# Fitting a nanobody to the helical face of HPr

How does a binder cover oily side chains while satisfying the polar groups among them? That is the problem on this face of the phosphocarrier protein HPr, where leucine, isoleucine and methionine lie beside arginine, histidine and glutamine.

The target sequence: MATIKKELVVKNKQGLHARPAALFVQIANKFDSRITVKRDDEEVNGKSIMGILMLGAEKGSSIIIEADGEDANLAMSELERIIMSEEEL

The starting nanobody: QVQLVESGGGVVQPGRSLRLSCAASGSGYVLLEMGWYRQAPGKQRELVASIYIVTGGTNYADSVKGRFTISRDNSKNTMYLQMNSLKPEDTAVYYCYAFTAKGVGDVITEVYDYWGQGTQVTVSS

Numbering runs sequentially along each chain, with no antibody scheme. Every structure and every effect on binding here is computed, and none is measured.

At the start, the binder's CDR1 and CDR2 loops meet the target's His17, Ala18, Met50 and Leu53, while CDR3 reaches across the helices carrying Arg19, Ala22, Gln26 and Ile49. Each round makes substitutions in the best design so far, the template, and is judged against it.

## Round 1

Could Tyr29Val in CDR1 and Gly103Leu in CDR3 give the binder a tighter hold on the target?

Result: Yes, a tighter hold is predicted, and both enter the template. Position 29 makes no steady contact either way. Leu103 reaches the target's Ile49, which glycine did not, while the binder's Asp106 stops packing there. The new hydrophobic contact is a plausible cause, though the pair is not separated.

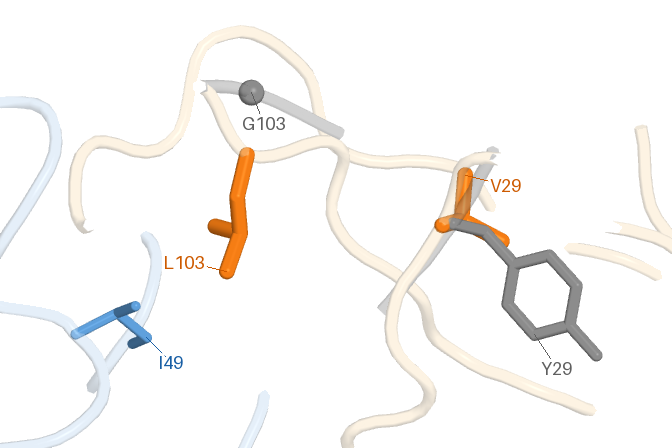
Gly103Leu and Tyr29Val with the target's Ile49, showing old side chains in gray, new ones in orange and target residues in blue. Dashes in these pictures mark polar contacts in a single prediction; some don't hold up in repeat predictions, and the text doesn't count them.

## Round 2

Does the binder bind better with Ile108Glu and Val111Pro, both in CDR3?

Result: No, far worse in the prediction, so the template stands. Ile108 lay against the target's Ala22, Val25, Gln26 and Ile49, and Val111 grazed Ala22 and Gln26. The variant cannot be placed reliably. A charge on a largely nonpolar patch may be costly, or proline may distort the loop.

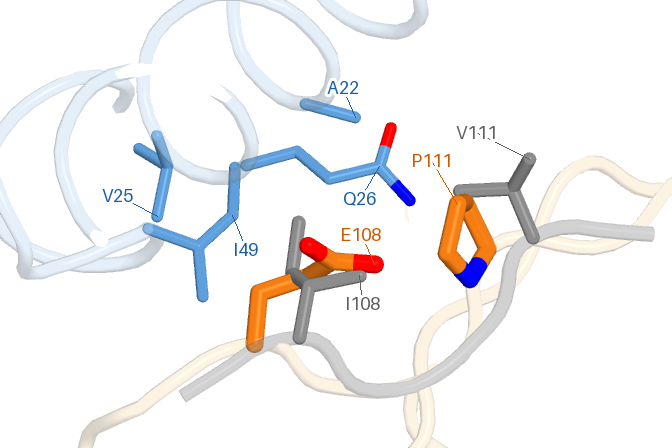
Ile108Glu and Val111Pro with the target's Ala22, Val25, Gln26 and Ile49.

## Round 3

Would a variant with Val107Ile and Ile108Val in CDR3 bind less well than the template?

Result: No, it is expected to bind better, and both are kept. Ile107 rests on the target's Asn29, which valine only brushed. The smaller Val108 gives up Val25 but retains Ala22, Gln26 and Ile49. The binder's Glu33 also gains a hydrogen bond to the target's Gln14. Shifting bulk along the loop may improve its fit.

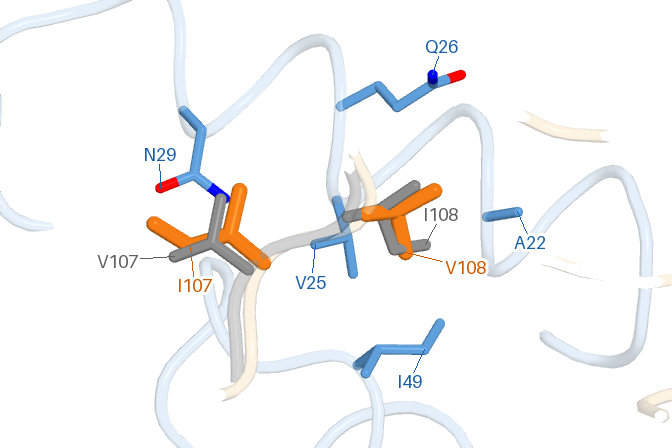
Ile108Val and Val107Ile with the target's Ala22, Val25, Gln26, Asn29 and Ile49.

## Round 4

Could Tyr52Glu in CDR2 and Phe99Leu in CDR3 tighten the hold?

Result: No, the modelled hold is far looser, and neither is kept. Tyr52 covered the target's His17 and Ala18. Glutamate hydrogen-bonds to His17 and the Ala18 backbone but no longer packs on Ala18. Leu99 keeps the target's Ala18 and Arg19 and loses Ala22. New hydrogen bonds apparently cannot repay the loss of two aromatic rings.

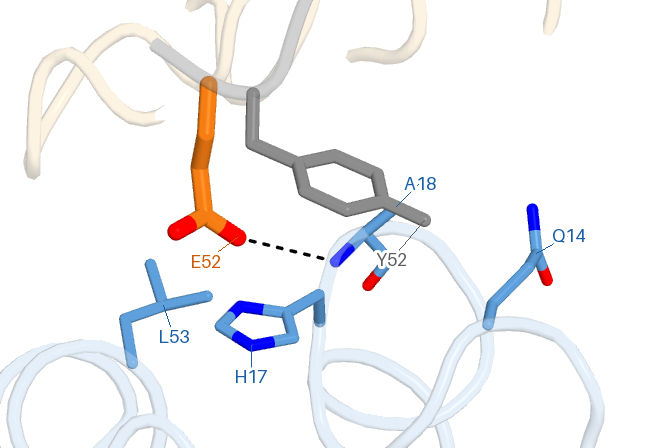
Tyr52Glu with the target's Gln14, His17, Ala18 and Leu53.

## Round 5

Does the binder bind better with Thr109Val in CDR3?

Result: No, predicted binding is about the same, and the template is unchanged. These similarly shaped side chains both just skim the target's Gln26, so the hydroxyl seems to matter little. The binder's Ile107 loses its contact with Asn29 at no evident cost.

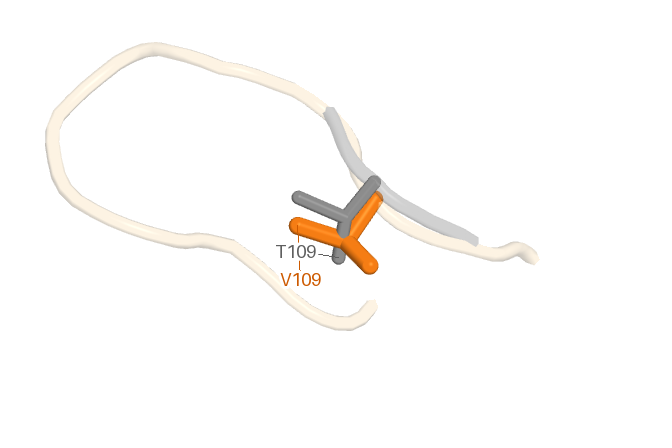
Thr109Val, with no target residue close enough to be drawn.

## Round 6

Would a variant with Asp106Gly and Ile107Val in CDR3 bind less well?

Result: Yes, less well by prediction, and it is set aside. Asp106 hydrogen-bonded to the target's Ser48 and to the backbone of Ile49 and Met50, whereas glycine makes no lasting contact. Val107 still meets Asn29. Aspartate suits the exposed backbone amides at the start of a helix, so its removal is the likelier cause.

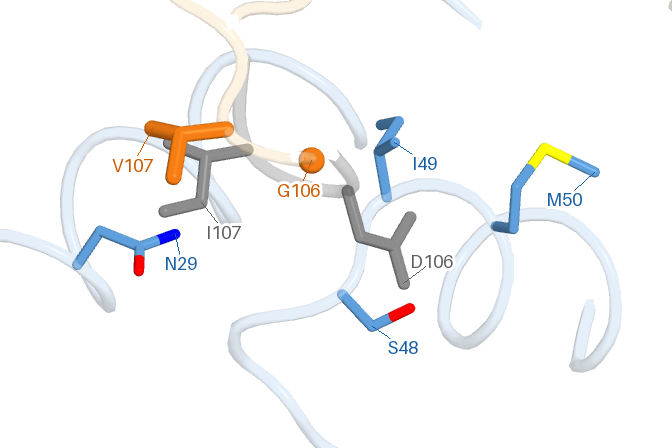
Asp106Gly and Ile107Val with the target's Asn29, Ser48, Ile49 and Met50.

## Round 7

Could Glu33Phe in CDR1 and Asp106Tyr in CDR3 give a tighter hold?

Result: No, the computed hold is far looser, and the template stays. Phe33 still touches the target's Ala18 but cannot hydrogen-bond to Gln14. Tyr106 keeps the packing on Ser48 and the backbone pairing with Ile49, but loses aspartate's other hydrogen bonds. The binder's Tyr97 also releases the target's Arg19. Rings seem poor replacements for these carboxylates.

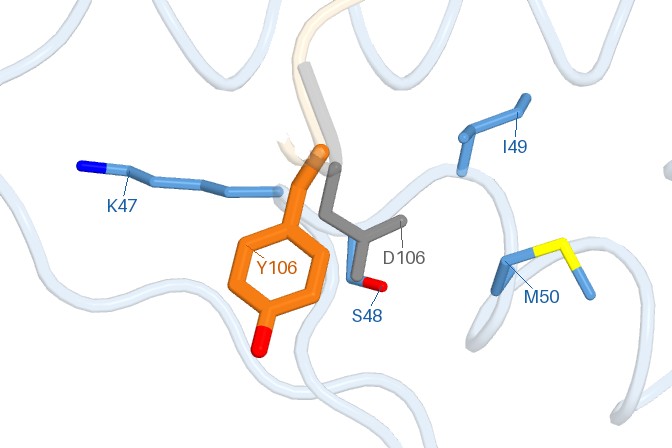
Asp106Tyr with the target's Lys47, Ser48, Ile49 and Met50.

## Round 8

Does the binder bind better with Tyr97Arg and Val108Tyr in CDR3?

Result: No, it is predicted to bind far worse, and both are dropped. Tyr97 hydrogen-bonded to the target's Arg19, and Val108 nestled among Ala22, Gln26 and Ile49. No trustworthy arrangement emerges for the variant. Arginine might repel Arg19, or tyrosine might overfill the space at 108.

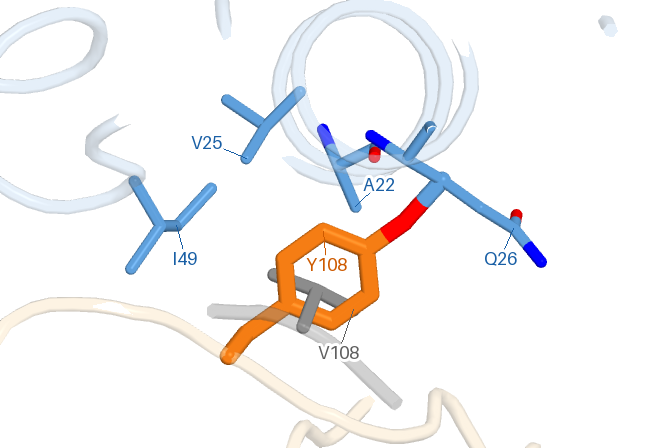
Val108Tyr with the target's Ala22, Val25, Gln26 and Ile49.

## Round 9

Would a variant with Asp106Gly and Tyr112Arg in CDR3 bind less well?

Result: Yes, weaker binding is expected, so the template holds. Neither residue at 112 engages the target steadily. Gly106 again abandons the target's Ser48, Ile49 and Met50, and the binder's Ile107 and Val108 slip off Asn29 and Ala22, respectively. A second setback with glycine suggests that aspartate helps seat this loop.

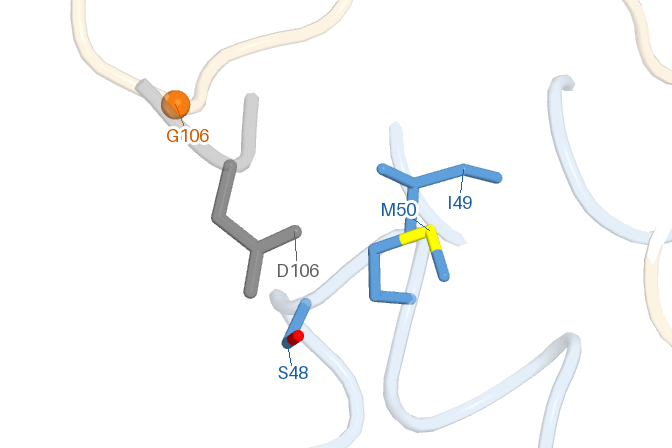
Asp106Gly with the target's Ser48, Ile49 and Met50.

## Round 10

Could Asp106Trp and Val108Leu in CDR3 tighten the hold?

Result: No, a looser hold is predicted, and neither is adopted. Leu108 meets the target's Ala22, Gln26 and Ile49 just as valine did. Trp106, for all its size, finds no stable contact, and the binder's Glu33 loses Gln14. Bulk does not appear to replace aspartate's polar fit.

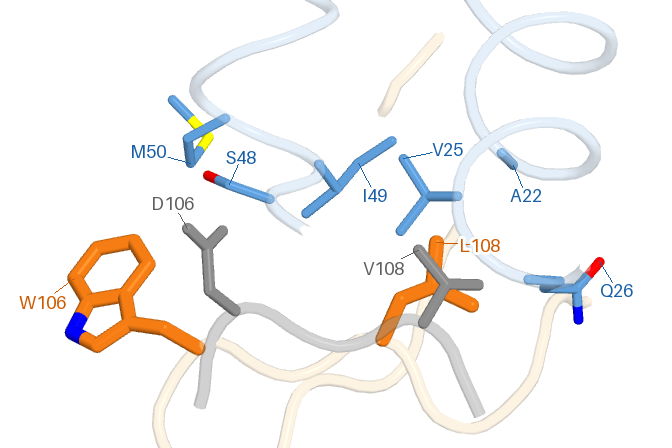
Val108Leu and Asp106Trp with the target's Ala22, Val25, Gln26, Ser48, Ile49 and Met50.

## Round 11

Does the binder bind better with Leu32Val and Glu33Asn in CDR1?

Result: No, worse in the model, so the template remains. Val32 settles on the target's Ala18 and Leu53, which leucine only grazed. Asn33 retains Ala18 but loses the hydrogen bond to Gln14, perhaps because it is shorter. The binder's Tyr97 and Asp106 lose hydrogen bonds too, which may outweigh the added packing.

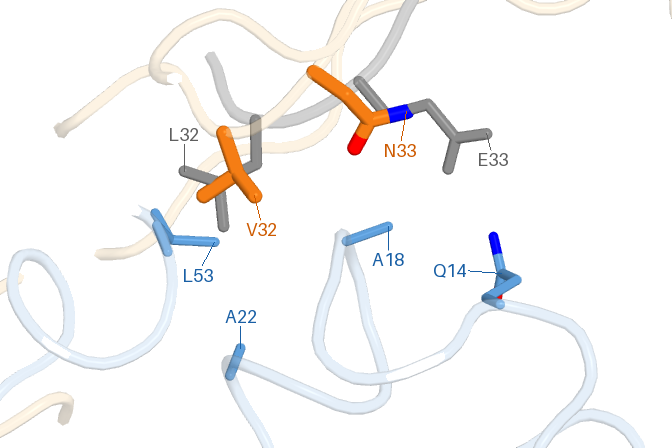
Leu32Val and Glu33Asn with the target's Gln14, Ala18, Ala22 and Leu53.

## Round 12

Would the CDR3 variant Val111Met bind less well than the template?

Result: No, it is predicted to bind better and becomes the template. Valine hardly reached the target's Arg19, Ala22 and Gln26. Methionine lies against Ala22 and Leu23, although the binder's Val108 loses Gln26. This lone substitution earns the credit, probably because a long, flexible side chain covers nonpolar helix surface beyond valine's reach.

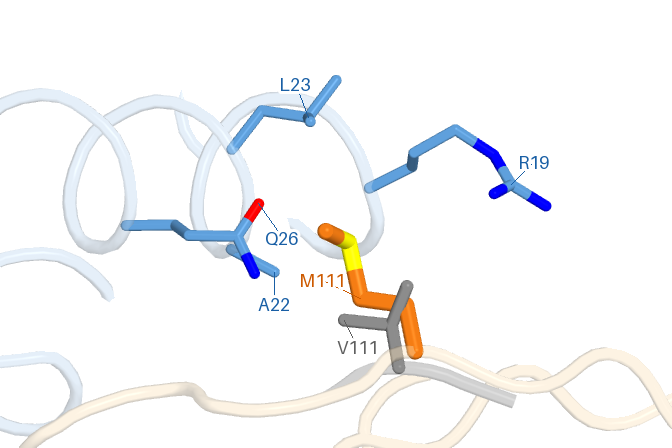
Val111Met with the target's Arg19, Ala22, Leu23 and Gln26.

## Round 13

Could Thr55Tyr in CDR2 and Phe99Leu in CDR3 give a tighter hold?

Result: No, the computed hold is looser, and both are discarded. Tyr55 keeps threonine's contact with the target's His17 and adds the target's Gly56. Leu99 once more falls short of Ala22. Extra contact at the rim may not make up for a gap at the center.

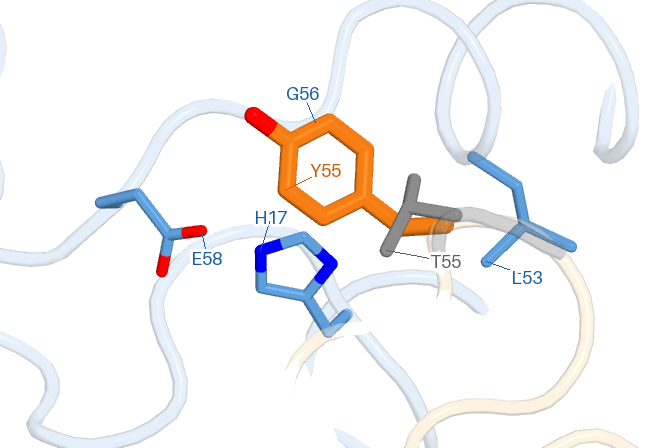
Thr55Tyr with the target's His17, Leu53, Gly56 and Glu58.

## Round 14

Does the binder bind better with Val54Phe in CDR2 and Phe99Tyr in CDR3?

Result: No, predicted binding is far worse, and the template stands. Phe54 touches the target's Met50 and Leu53, as valine did. Tyr99 keeps Ala18 and Arg19 but loses Ala22, and the binder's Glu33 lets go of Gln14. Either enlargement might crowd the interface, but the contacts do not fully explain so large a drop.

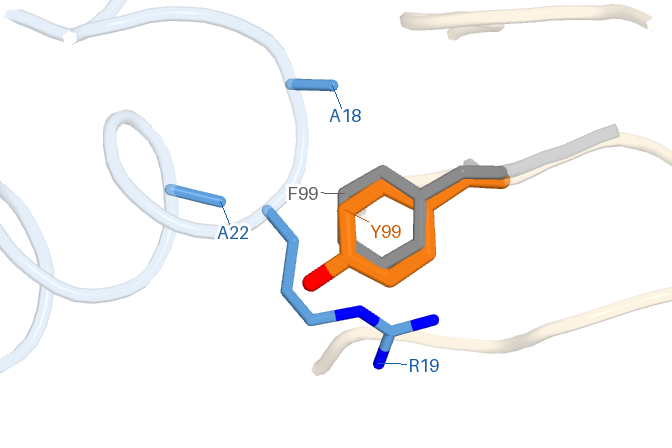
Phe99Tyr with the target's Ala18, Arg19 and Ala22.

## Round 15

Would the CDR2 variant Thr55Ser bind less well?

Result: No, it is expected to bind about as well, and threonine stays. Without the methyl group, packing against the target's His17 fades to a light touch, so that contact seems to contribute little.

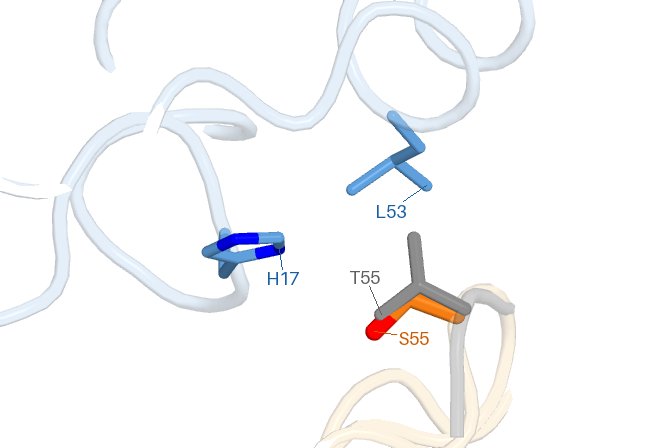
Thr55Ser with the target's His17 and Leu53.

## Round 16

Could Ala101Ile and Thr109Val in CDR3 tighten the hold?

Result: Yes, the predicted hold is tighter, and both join the template. Ile101 reaches the target's Ile49, which alanine did not, while position 109 still only skims Gln26. The binder's Leu32 settles on Ala18 and Leu53, and the Val108 backbone hydrogen-bonds to Gln26, though Asp106 loses hydrogen bonds to Ser48, Ile49 and Met50. Since Thr109Val alone changed little in an earlier template, the hydrophobic contact of Ile101 is the likelier source.

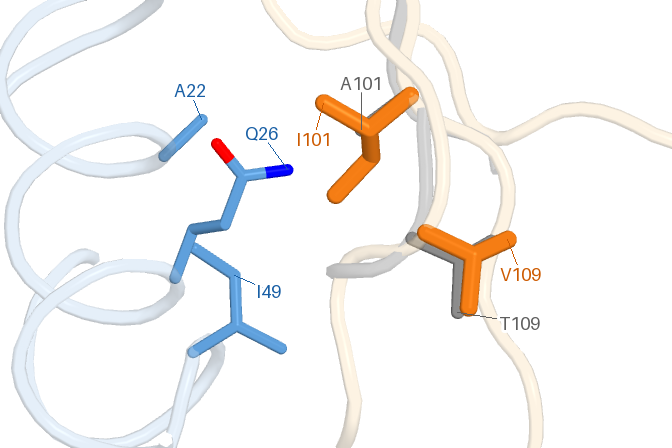
Ala101Ile and Thr109Val with the target's Ala22, Gln26 and Ile49.

## Round 17

Does the binder bind better with Glu33Asp in CDR1 and Tyr52Ala in CDR2?

Result: No, far worse by prediction, and neither is retained. Asp33 keeps the charge and the contact with the target's Ala18 but loses Gln14, suggesting that length matters. Ala52 leaves Ala18 and scarcely meets His17, which the binder's Thr55 also loses. This side of the site is probably left poorly covered.

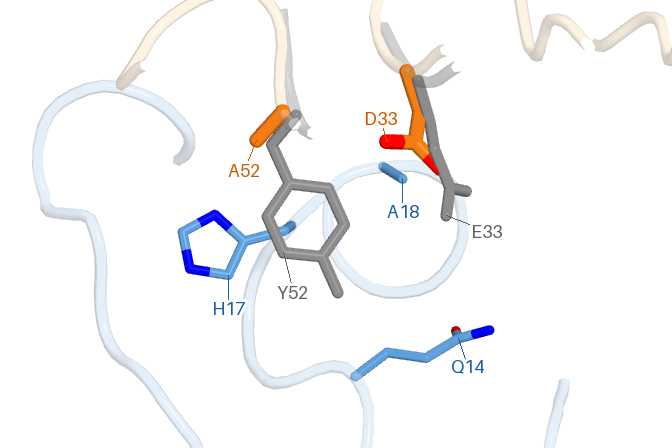
Tyr52Ala and Glu33Asp with the target's Gln14, His17 and Ala18.

## Round 18

Would a variant with Phe99Asp and Ile107Gln in CDR3 bind less well?

Result: Yes, far less well in the model, so the template stays. Asp99 gives up the target's Ala18 and Ala22 and only grazes Arg19, despite their opposite charges. Gln107 keeps just a faint contact with Asn29, and the binder's Asp113 loses its salt bridge to Arg19. These positions appear to need nonpolar bulk, even beside polar neighbors.

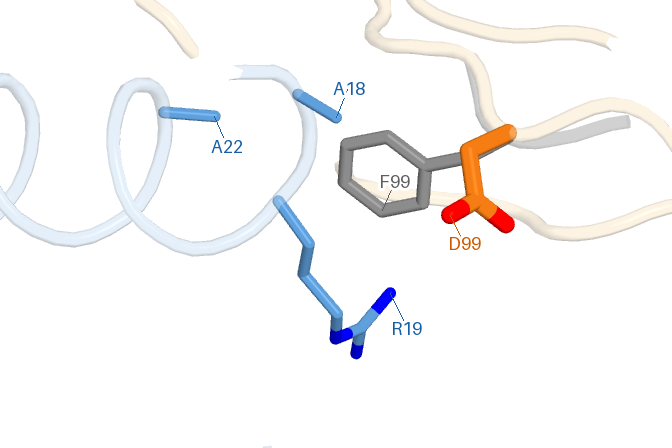
Phe99Asp with the target's Ala18, Arg19 and Ala22.

## Round 19

Could Phe99Leu and Ile107Leu in CDR3 give a tighter hold?

Result: No, a looser hold is computed, and the template is unchanged. Leu107 preserves the contact with the target's Asn29, while Leu99 again misses Ala22. Every replacement of Phe99 loses that contact, which points to the phenyl ring's shape, although none is tested alone.

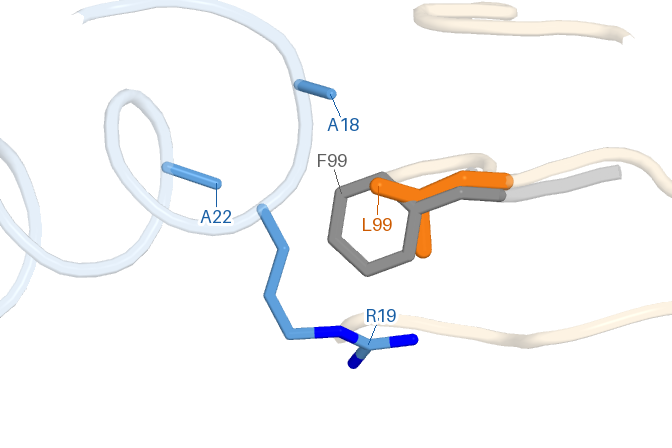
Phe99Leu with the target's Ala18, Arg19 and Ala22.

## What this target wants

The best design is the template from round 16, carrying Tyr29Val, Ala101Ile, Gly103Leu, Val107Ile, Ile108Val, Thr109Val and Val111Met. It is predicted to bind far better than the start, with a confidently modelled interface.

Its sequence: QVQLVESGGGVVQPGRSLRLSCAASGSGVVLLEMGWYRQAPGKQRELVASIYIVTGGTNYADSVKGRFTISRDNSKNTMYLQMNSLKPEDTAVYYCYAFTIKLVGDIVVEMYDYWGQGTQVTVSS

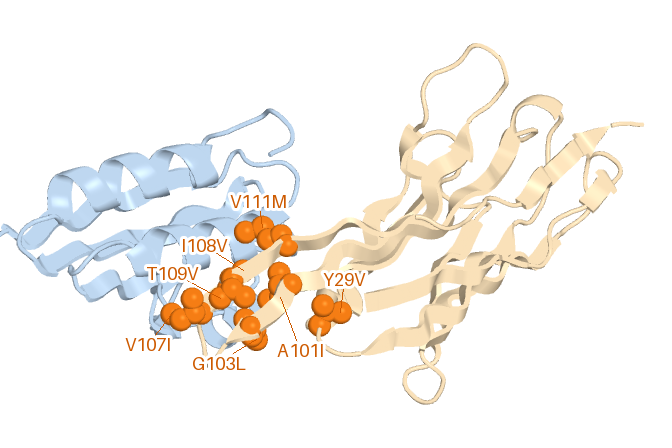
The final complex, with the target pale blue, the binder pale orange and side chains that differ from the start as orange spheres.

The predictions favor broad nonpolar cover from CDR3. The binder's Ile101, Leu103 and Val108 gather around the target's Ile49, Met111 spans Ala22, Leu23 and Gln26, and Ile107 rests on Asn29. They also favor two rings, Phe99 over the target's Ala18, Arg19 and Ala22, and Tyr52 over His17 and Ala18. The binder's Leu32 and Val54 cover the target's Leu53.

Among polar groups, the predictions favor the binder's Glu33, long enough to reach the target's Gln14, and retain Asp113 opposite Arg19. Asp106 beside the target's Ser48 fares better than any variant replacing it, although its hydrogen bonds are absent from the final model. Serine at 55 and valine at 109 are tolerated.

The predictions disfavor variants that replace either ring, shorten Glu33, or put a charge or an aromatic side chain at 108. These warnings come from paired substitutions, so the blame at any one position remains an inference.